Binder design against a MaoC/PaaZ C-terminal domain protein

The binder covers a patch of the target that is oily in the middle and charged at the edges. The middle is built from aromatic, aliphatic and proline side chains, carried partly by a strand and partly by the loops beside it. On one side lies the end of a helix with charged residues, and on the other a loop that places an acidic residue next to a basic one. A good partner therefore has to offer greasy side chains to the centre and suitable polar or charged ones to the rim.

The target is the MaoC/PaaZ C-terminal domain-containing protein from Pseudomaricurvus alkylphenolicus, and the sequence used may be one domain of it. The binder is a minibinder of 91 residues. Structures and outcomes alike on this page are computed; nothing here has been measured in a laboratory.

Target sequence: MPDAKTARFDDLGALESMISDEFGQWGKPLTVSQTMIDQFAELSGDRQWIHVDVERAKKESPFRATIAHGLLILALIPSINPQRNQFHFTGYKSAVVYGTGETRFLSPVVAGSRIHARCRLCKVQQHRSGVLTTFQIAVHILESEKPSLICEMKLLYR

Starting binder sequence: GEEELLRALDDMDMADLMAIHEDSGGNPEEAQALVAFVEEVRKLVYKGSTSLTPEETEAGAQAFLDWLRRARARRGGDSRLVRKFARVLNQ

Predicted complex (target, then binder):
């Protein structure tokens, strides 16, 4: 069992002690299938050939395969982010995604890839409505050293 | 030099990688080879090793520069990559 860092959400000193320049352990992997990419293309309206036209992508894409939308990878973060297994905040009534900070799409996720994520707590702020936390999340294809996506995710605990 | 070029290659993002396709004049084999080289450079920077020999790395770096010079001749400052690599191209 991974050792979760536990504190009340409003104990700013405890939360601040959890801030780190080092990423934690990897979360559970997820396969990004062509079916999933096609579903996101329909949902989002982004049906560009680089995502959905498998035969054309093999021939004409610089990646020799279809690739996931960057925004699909961002949307998948709640299912792969280990944050909730590594940071156990207590005493709040709700936690919501307040927003995102800087988000960069660095490398493609080719269809059929398995991805996983790791995170670190970057910032803790007293907020008018509660406590605002900022996590940095890095998403990689398994065994890839460079992230495919790196972003800041802001969660408001109240 | 070569070190500066390799750091710039490592710093490329998705928009930069897609620009390789655009600046290759629609030649997918060329674009695919250049992207493959970028991926090998990234392994070298992150892992300290690559499947390329030092000689292959130097040759790949020179081929990338030669390709950038052709992209500059075709598109000049309209190329995202020509702008990104301007310091290396002006050496």
């Amino acid at each position: 069992m991974p050792d979760a860092k536990t504190a009340r959400f409003d104990d700013l000193g405890a939360l601040e002690s959890m801030i780190s320049d080092e990423f934690g352990q990897w979360g559970k992997p997820l396969t990004v299938s062509q079916t999933m990419i096609d579903q996101f293309a329909e949902l989002s309206g982004d049906r560009q050939w680089i995502h959905v036209d498998v035969e054309r992508a093999k021939k004409e894409s610089p990646f020799r395969a279809t690739i996931a939308h960057g925004l699909l990878i961002l949307a998948l973060i709640p299912s792969i982010n280990p944050q909730r297994n590594q940071f156990h905040f207590t005493g709040y009534k709700s936690a919501v995604v307040y927003g995102t900070g800087e988000t960069r799409f660095l490398s493609p996720v080719v269809a059929g890839s398995r991805i996983h994520a790791r995170c670190r707590l970057c910032k803790v702020q007293q907020h008018r409505s509660g406590v605002l936390t900022t996590f940095q999340i890095a998403v990689h294809i398994l065994e890839s050293e460079k992230p495919s996506l790196i972003c800041e995710m802001k969660l408001l605990y109240r | 030099g070569e070190e500066e070029l390799l750091r710039a290659l490592d710093d490329m993002d998705m928009a930069d990688l897609m620009a390789i396709h655009e600046d290759s004049g629609g030649n997918p084999e060329e674009a695919q080879a250049l992207v493959a080289f970028v991926e090998e450079v990234r392994k070298l920077v992150y892992k300290g090793s690559t499947s390329l020999t030092p000689e292959e790395t130097e040759a790949g770096a020179q081929a990338f520069l030669d390709w950038l010079r052709r992209a500059r001749a075709r598109r000049g400052g309209d190329s995202r990559l020509v702008r990104k690599f301007a310091r290396v191209l002006n050496q």

In the starting model, three helices of the binder and the loop between the first two make the contacts. M14, L17 and M18 on helix 2 and V35 on helix 3 all reach the target's F63, and M14 also covers the target's F105, L106, S107 and P108. Further along helix 3, Q32 meets the target's K59, S61, P62 and R64, while R42, Y46 and K47 sit near the target's E145 and K146. Each design below changes the best design so far, which at the outset is the starting binder.

The first design carries K47R. K47 is on helix 3 of the binder, where its side chain lies along the target's E145. With arginine there, the design is an equally good predicted binder, and the starting binder remains the best design so far. R47 stays against E145 and forms a salt bridge with it. Lysine and arginine are both positively charged, so the acidic E145 probably has a suitable neighbour either way.

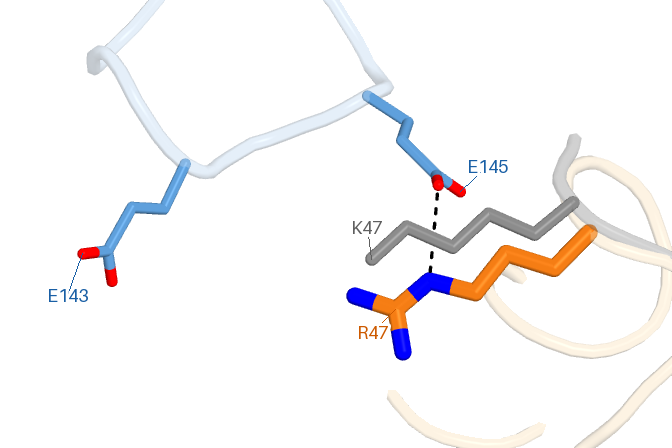
Close-up of K47R with the target's E143 and E145; the old side chain is gray, the new one orange and the target's residues blue. Dashes in these pictures mark polar contacts in a single prediction; the description keeps to bonds found in a majority of the models.

Next comes Q32H, also on helix 3. Q32 hydrogen bonds to the backbone of the target's K59 and S61, bonds to R64 as well, and rests against P62 and R64. The modelled interface neither gains nor loses appreciably with histidine, and Q32 is kept. H32 hydrogen bonds to the backbone of P62 instead and lies against R64. Both side chains are polar and can hydrogen bond to this loop, which may be why one set of contacts substitutes for the other.

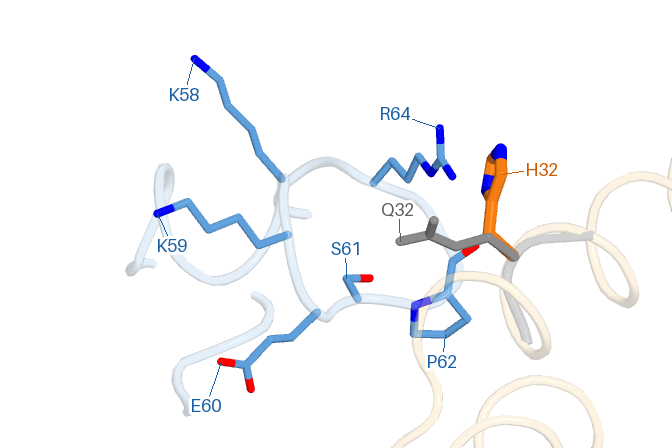
Close-up of Q32H with the target's K58, K59, E60, S61, P62 and R64.

D13Q changes the loop between helices 1 and 2, where D13 of the binder sits against the target's L106. This design is less likely to bind, by the model, so D13 stays. Q13 touches L106 just as D13 did, so the contacts themselves do not explain the drop. Glutamine is longer than aspartate, and the extra length may fit less comfortably in this tight spot.

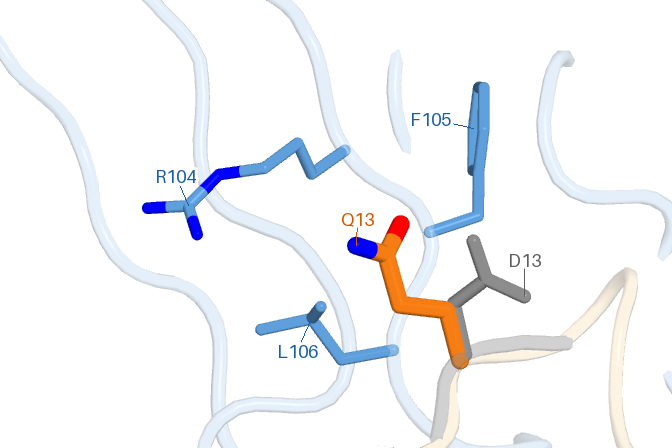
Close-up of D13Q with the target's R104, F105 and L106.

The following design has M14R, at the start of helix 2. M14 is the binder's broadest greasy contact, covering F63, F105, L106, S107 and P108 of the target, and its backbone pairs with that of F105. The modelled interface deteriorates with arginine, and M14 is retained. R14 keeps the backbone pairing, extends it to L106, and hydrogen bonds to the backbone of the target's A68, but it no longer touches F63. Elsewhere, the binder's H21 now reaches the target's W49. A charged side chain is probably a poor replacement for a greasy one over such an oily surface, even with an added hydrogen bond.

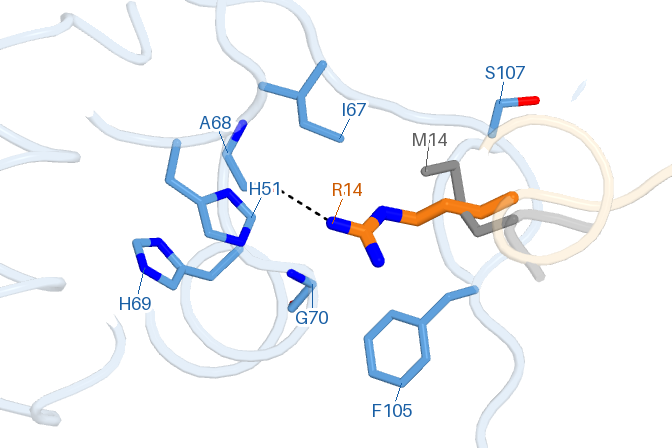
Close-up of M14R with the target's H51, I67, A68, H69, G70, F105 and S107.

One turn along helix 2, L17 of the binder presses on the target's F63, and the next substitution is L17Q. It makes a poorer predicted binder, so leucine stays. Q17 still lies against F63, which means the contact survives but its character changes. A polar side chain is likely to gain less than a greasy one from being buried against an aromatic ring.

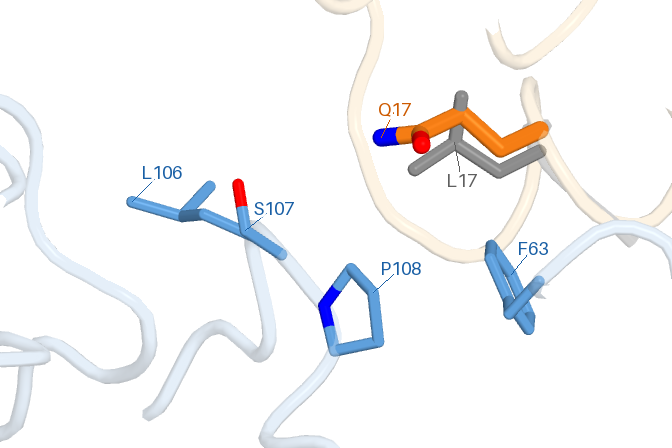
Close-up of L17Q with the target's F63, L106, S107 and P108.

D11P falls on helix 1, at a binder residue with no steady contact to the target. By the model, this design is less likely to bind than the best design so far, and D11 is kept. P11 only grazes the target's R104, while the binder's H21 picks up a contact with W49. Little in these contacts accounts for the loss. Proline fits poorly into most helical positions, so a disturbance of the binder's own backbone is a plausible cause.

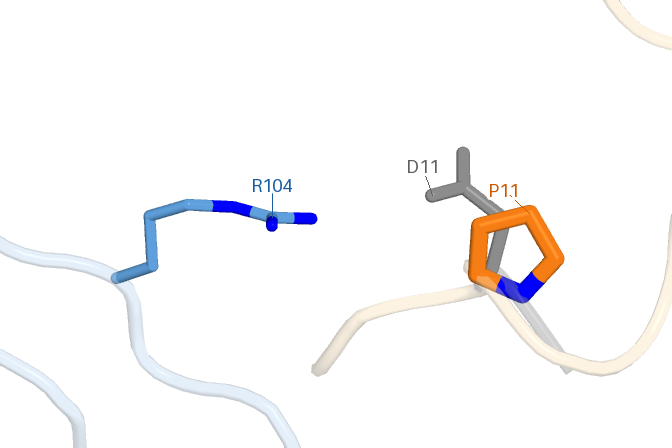
Close-up of D11P with the target's R104.

Y46R returns to the far end of helix 3. Y46 of the binder lies against the target's E145 and K146 and hydrogen bonds to K146. The modelled interface improves with arginine, so R46 is carried forward and this becomes the best design so far. R46 still covers E145 and K146, and it now hydrogen bonds to the backbone of E145, although its positive charge also comes close to that of K146. The new hydrogen bond to E145 may outweigh that repulsion.

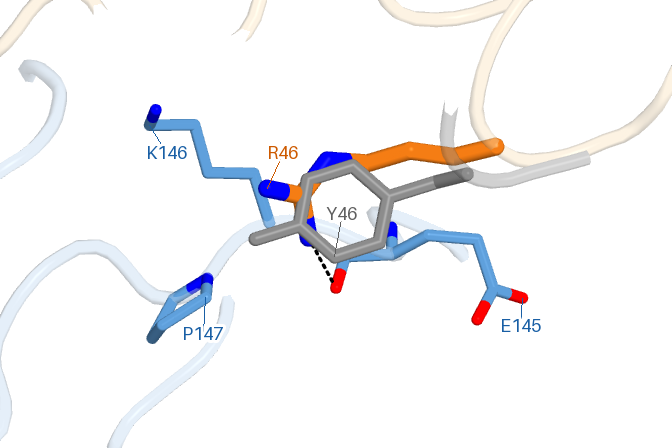
Close-up of Y46R with the target's E145, K146 and P147.

With R46 in place, the next design adds R42S, one turn earlier on helix 3. R42 of the binder lies against the target's K146, so two positive charges sit close together. Serine makes this a much better predicted binder, and Y46R/R42S together form the best design so far. S42 only just reaches K146. At the same time, R46 is no longer close enough to K146 for their charges to clash, and M14 gives up its contact with L106. The likeliest explanation is relief of repulsion around K146, since the design improves greatly while making fewer contacts.

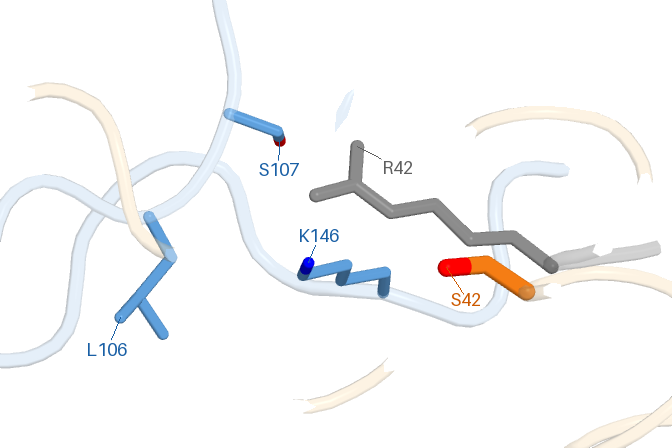
Close-up of R42S with the target's L106, S107 and K146.

R46Y puts tyrosine back at position 46, this time beside S42. R46 hydrogen bonds to the backbone of the target's E145 and lies against both E145 and K146. The modelled interface deteriorates sharply, and R46 stays. Y46 still covers E145 and K146 but makes no hydrogen bond to either. Losing the bond to E145 probably accounts for part of the fall, and arginine is now preferred to tyrosine here with either residue at position 42.

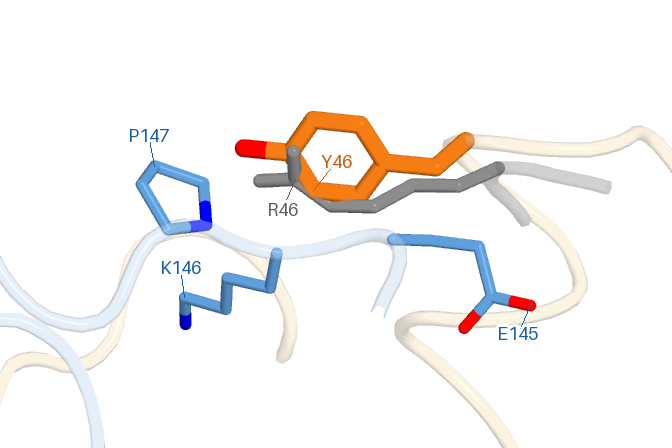
Close-up of R46Y with the target's E145, K146 and P147.

H21Y concerns helix 2, where H21 of the binder sits on the target's P62. As a predicted binder, the tyrosine design is on a par with the best design so far, which is left unchanged. Y21 rests on P62 in the same way. Both residues offer a flat ring to the proline, which may be all that this contact needs.

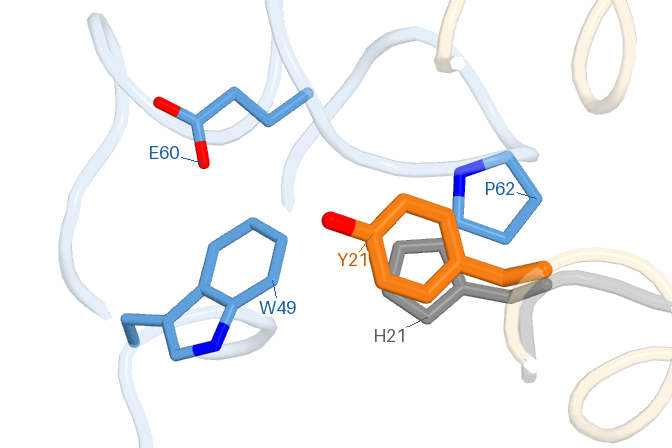
Close-up of H21Y with the target's W49, E60 and P62.

In the D10Y design, the change is on helix 1, at a residue whose backbone hydrogen bonds to the target's K146. This is a far poorer predicted binder, and D10 is kept. The backbone hydrogen bond survives in Y10, so it cannot be the reason, but the binder's R46 loses its contact with K146. Swapping aspartate for tyrosine also removes a negative charge near a positively charged lysine, and that may be what costs so much.

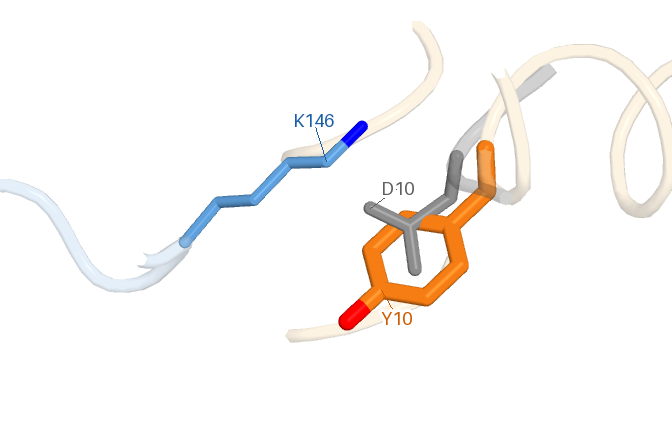
Close-up of D10Y with the target's K146.

H21F tries another ring in place of H21, which rests on the target's P62. The result is level with the best design so far, by the model, and H21 stays. F21 keeps the contact with P62, and the binder's A31 now touches that proline too. Phenylalanine has no polar group on its ring, so the ring itself is probably what matters here.

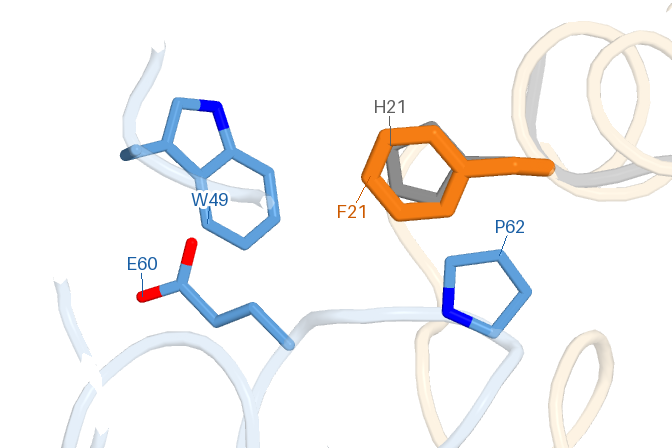
Close-up of H21F with the target's W49, E60 and P62.

P28N is at the start of helix 3, where P28 of the binder lies against the target's E60. No meaningful change in predicted binding follows, and P28 remains. N28 holds the same contact, and the side chain of H21 gains a hydrogen bond to the backbone of E60. This contact at the edge of the interface seems undemanding, perhaps because either small side chain can fill it.

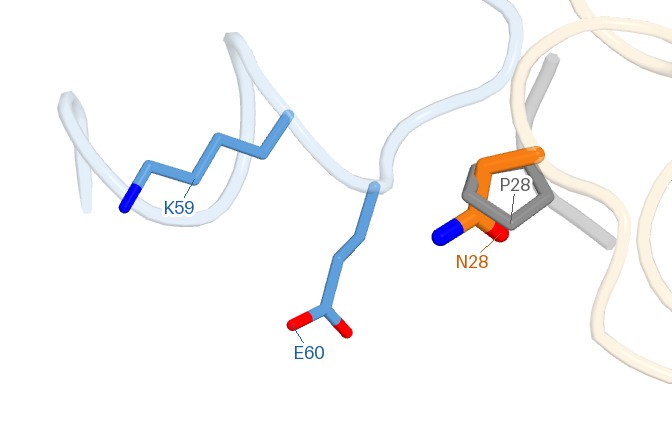
Close-up of P28N with the target's K59 and E60.

L17W returns to the leucine that presses on the target's F63, now with a much larger side chain. The design is much less likely to bind, by the model, and L17 is kept. W17 does touch more of the target, lying against F63 and P108 and hydrogen bonding to the backbone of L106. Around it, M18 gains I50 and A31 gains P62, but M14 loses F63. The tryptophan is probably too bulky for this place, so that its neighbours have to shift.

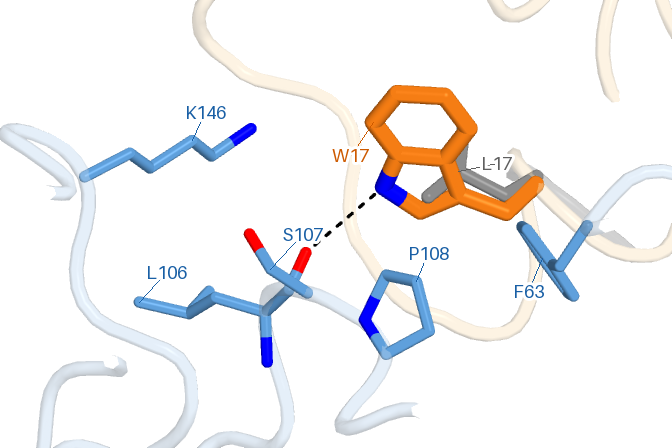
Close-up of L17W with the target's F63, L106, S107, P108 and K146.

In K47Y, tyrosine replaces the binder lysine that lies along the target's E145. It gives a poorer predicted binder, and K47 stays. Y47 remains against E145 and even hydrogen bonds to the backbone of E143 and E145. Those bonds do not make up for the change, and the loss of a positive charge beside the acidic E145 is a likely reason.

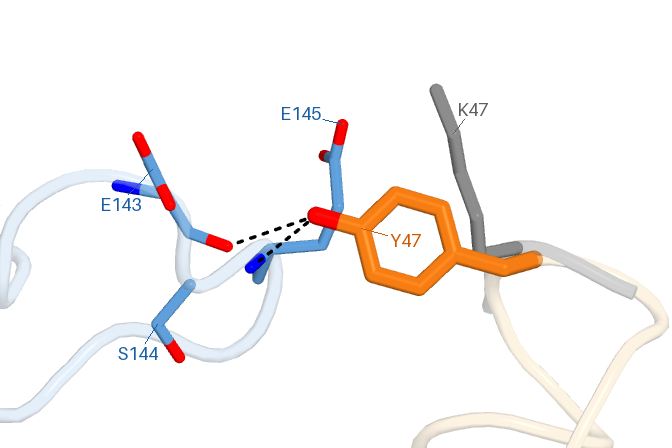
Close-up of K47Y with the target's E143, S144 and E145.

D13N goes back to the loop between helices 1 and 2. In the best design so far, D13 of the binder forms a salt bridge with the target's R104 as well as touching L106. Replacing it with asparagine leaves the modelled interface about as good as before, and D13 is kept. N13 stays on L106 but has no salt bridge. Asparagine is nearly the same size as aspartate, so at this position size may matter more than charge.

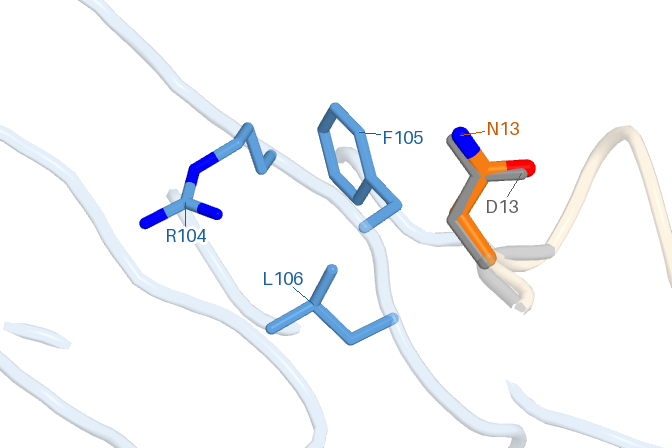
Close-up of D13N with the target's R104, F105 and L106.

The best design overall is the starting binder with Y46R/R42S, and it is a far better predicted binder than the start. The model is confident of its interface, though whether it binds in reality is unknown.

Final binder sequence: GEEELLRALDDMDMADLMAIHEDSGGNPEEAQALVAFVEEVSKLVRKGSTSLTPEETEAGAQAFLDWLRRARARRGGDSRLVRKFARVLNQ

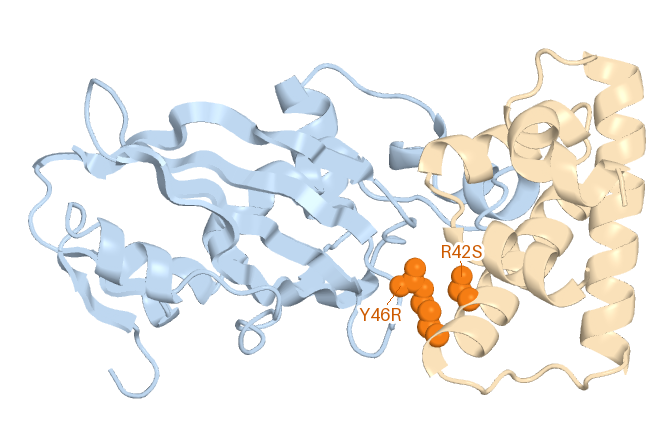
The whole final complex, with the target in pale blue, the binder in pale orange and the side chains that differ from the start as orange spheres.

Taken together, the predictions favor a binder that is greasy in the centre and careful with charge at the rim. The centre is the target's F63 with F105, L106 and P108 around it. Here M14 and L17 carry the contact and should stay greasy and moderate in size: arginine at 14 and glutamine at 17 both weaken the prediction, and tryptophan at 17 weakens it greatly. M18 and V35 also touch F63, but no substitution tests them.

Around the target's E145 and K146, each position has its own need. Position 46 favors arginine over tyrosine, whether 42 is arginine or serine. Position 47 favors a positive charge, lysine or arginine, over tyrosine. Position 42, closer to K146, favors small, neutral serine over arginine, although no other residue is tried there. At position 10, aspartate is the safe choice, since tyrosine is strongly disfavored; one substitution cannot show whether charge or size is the cause.

The rest of the rim is more forgiving. Position 21 accepts histidine, tyrosine or phenylalanine against P62, position 28 accepts proline or asparagine beside E60, and position 32 accepts glutamine or histidine, both able to hydrogen bond to the loop. Position 13 takes aspartate or asparagine but not the longer glutamine, and proline is best avoided at position 11. The main things to avoid are polar or oversized side chains over F63 and a positive charge crowded against K146. Extra contacts are also a poor guide by themselves: W17 and Y47 both gain hydrogen bonds, yet both are predicted to do worse.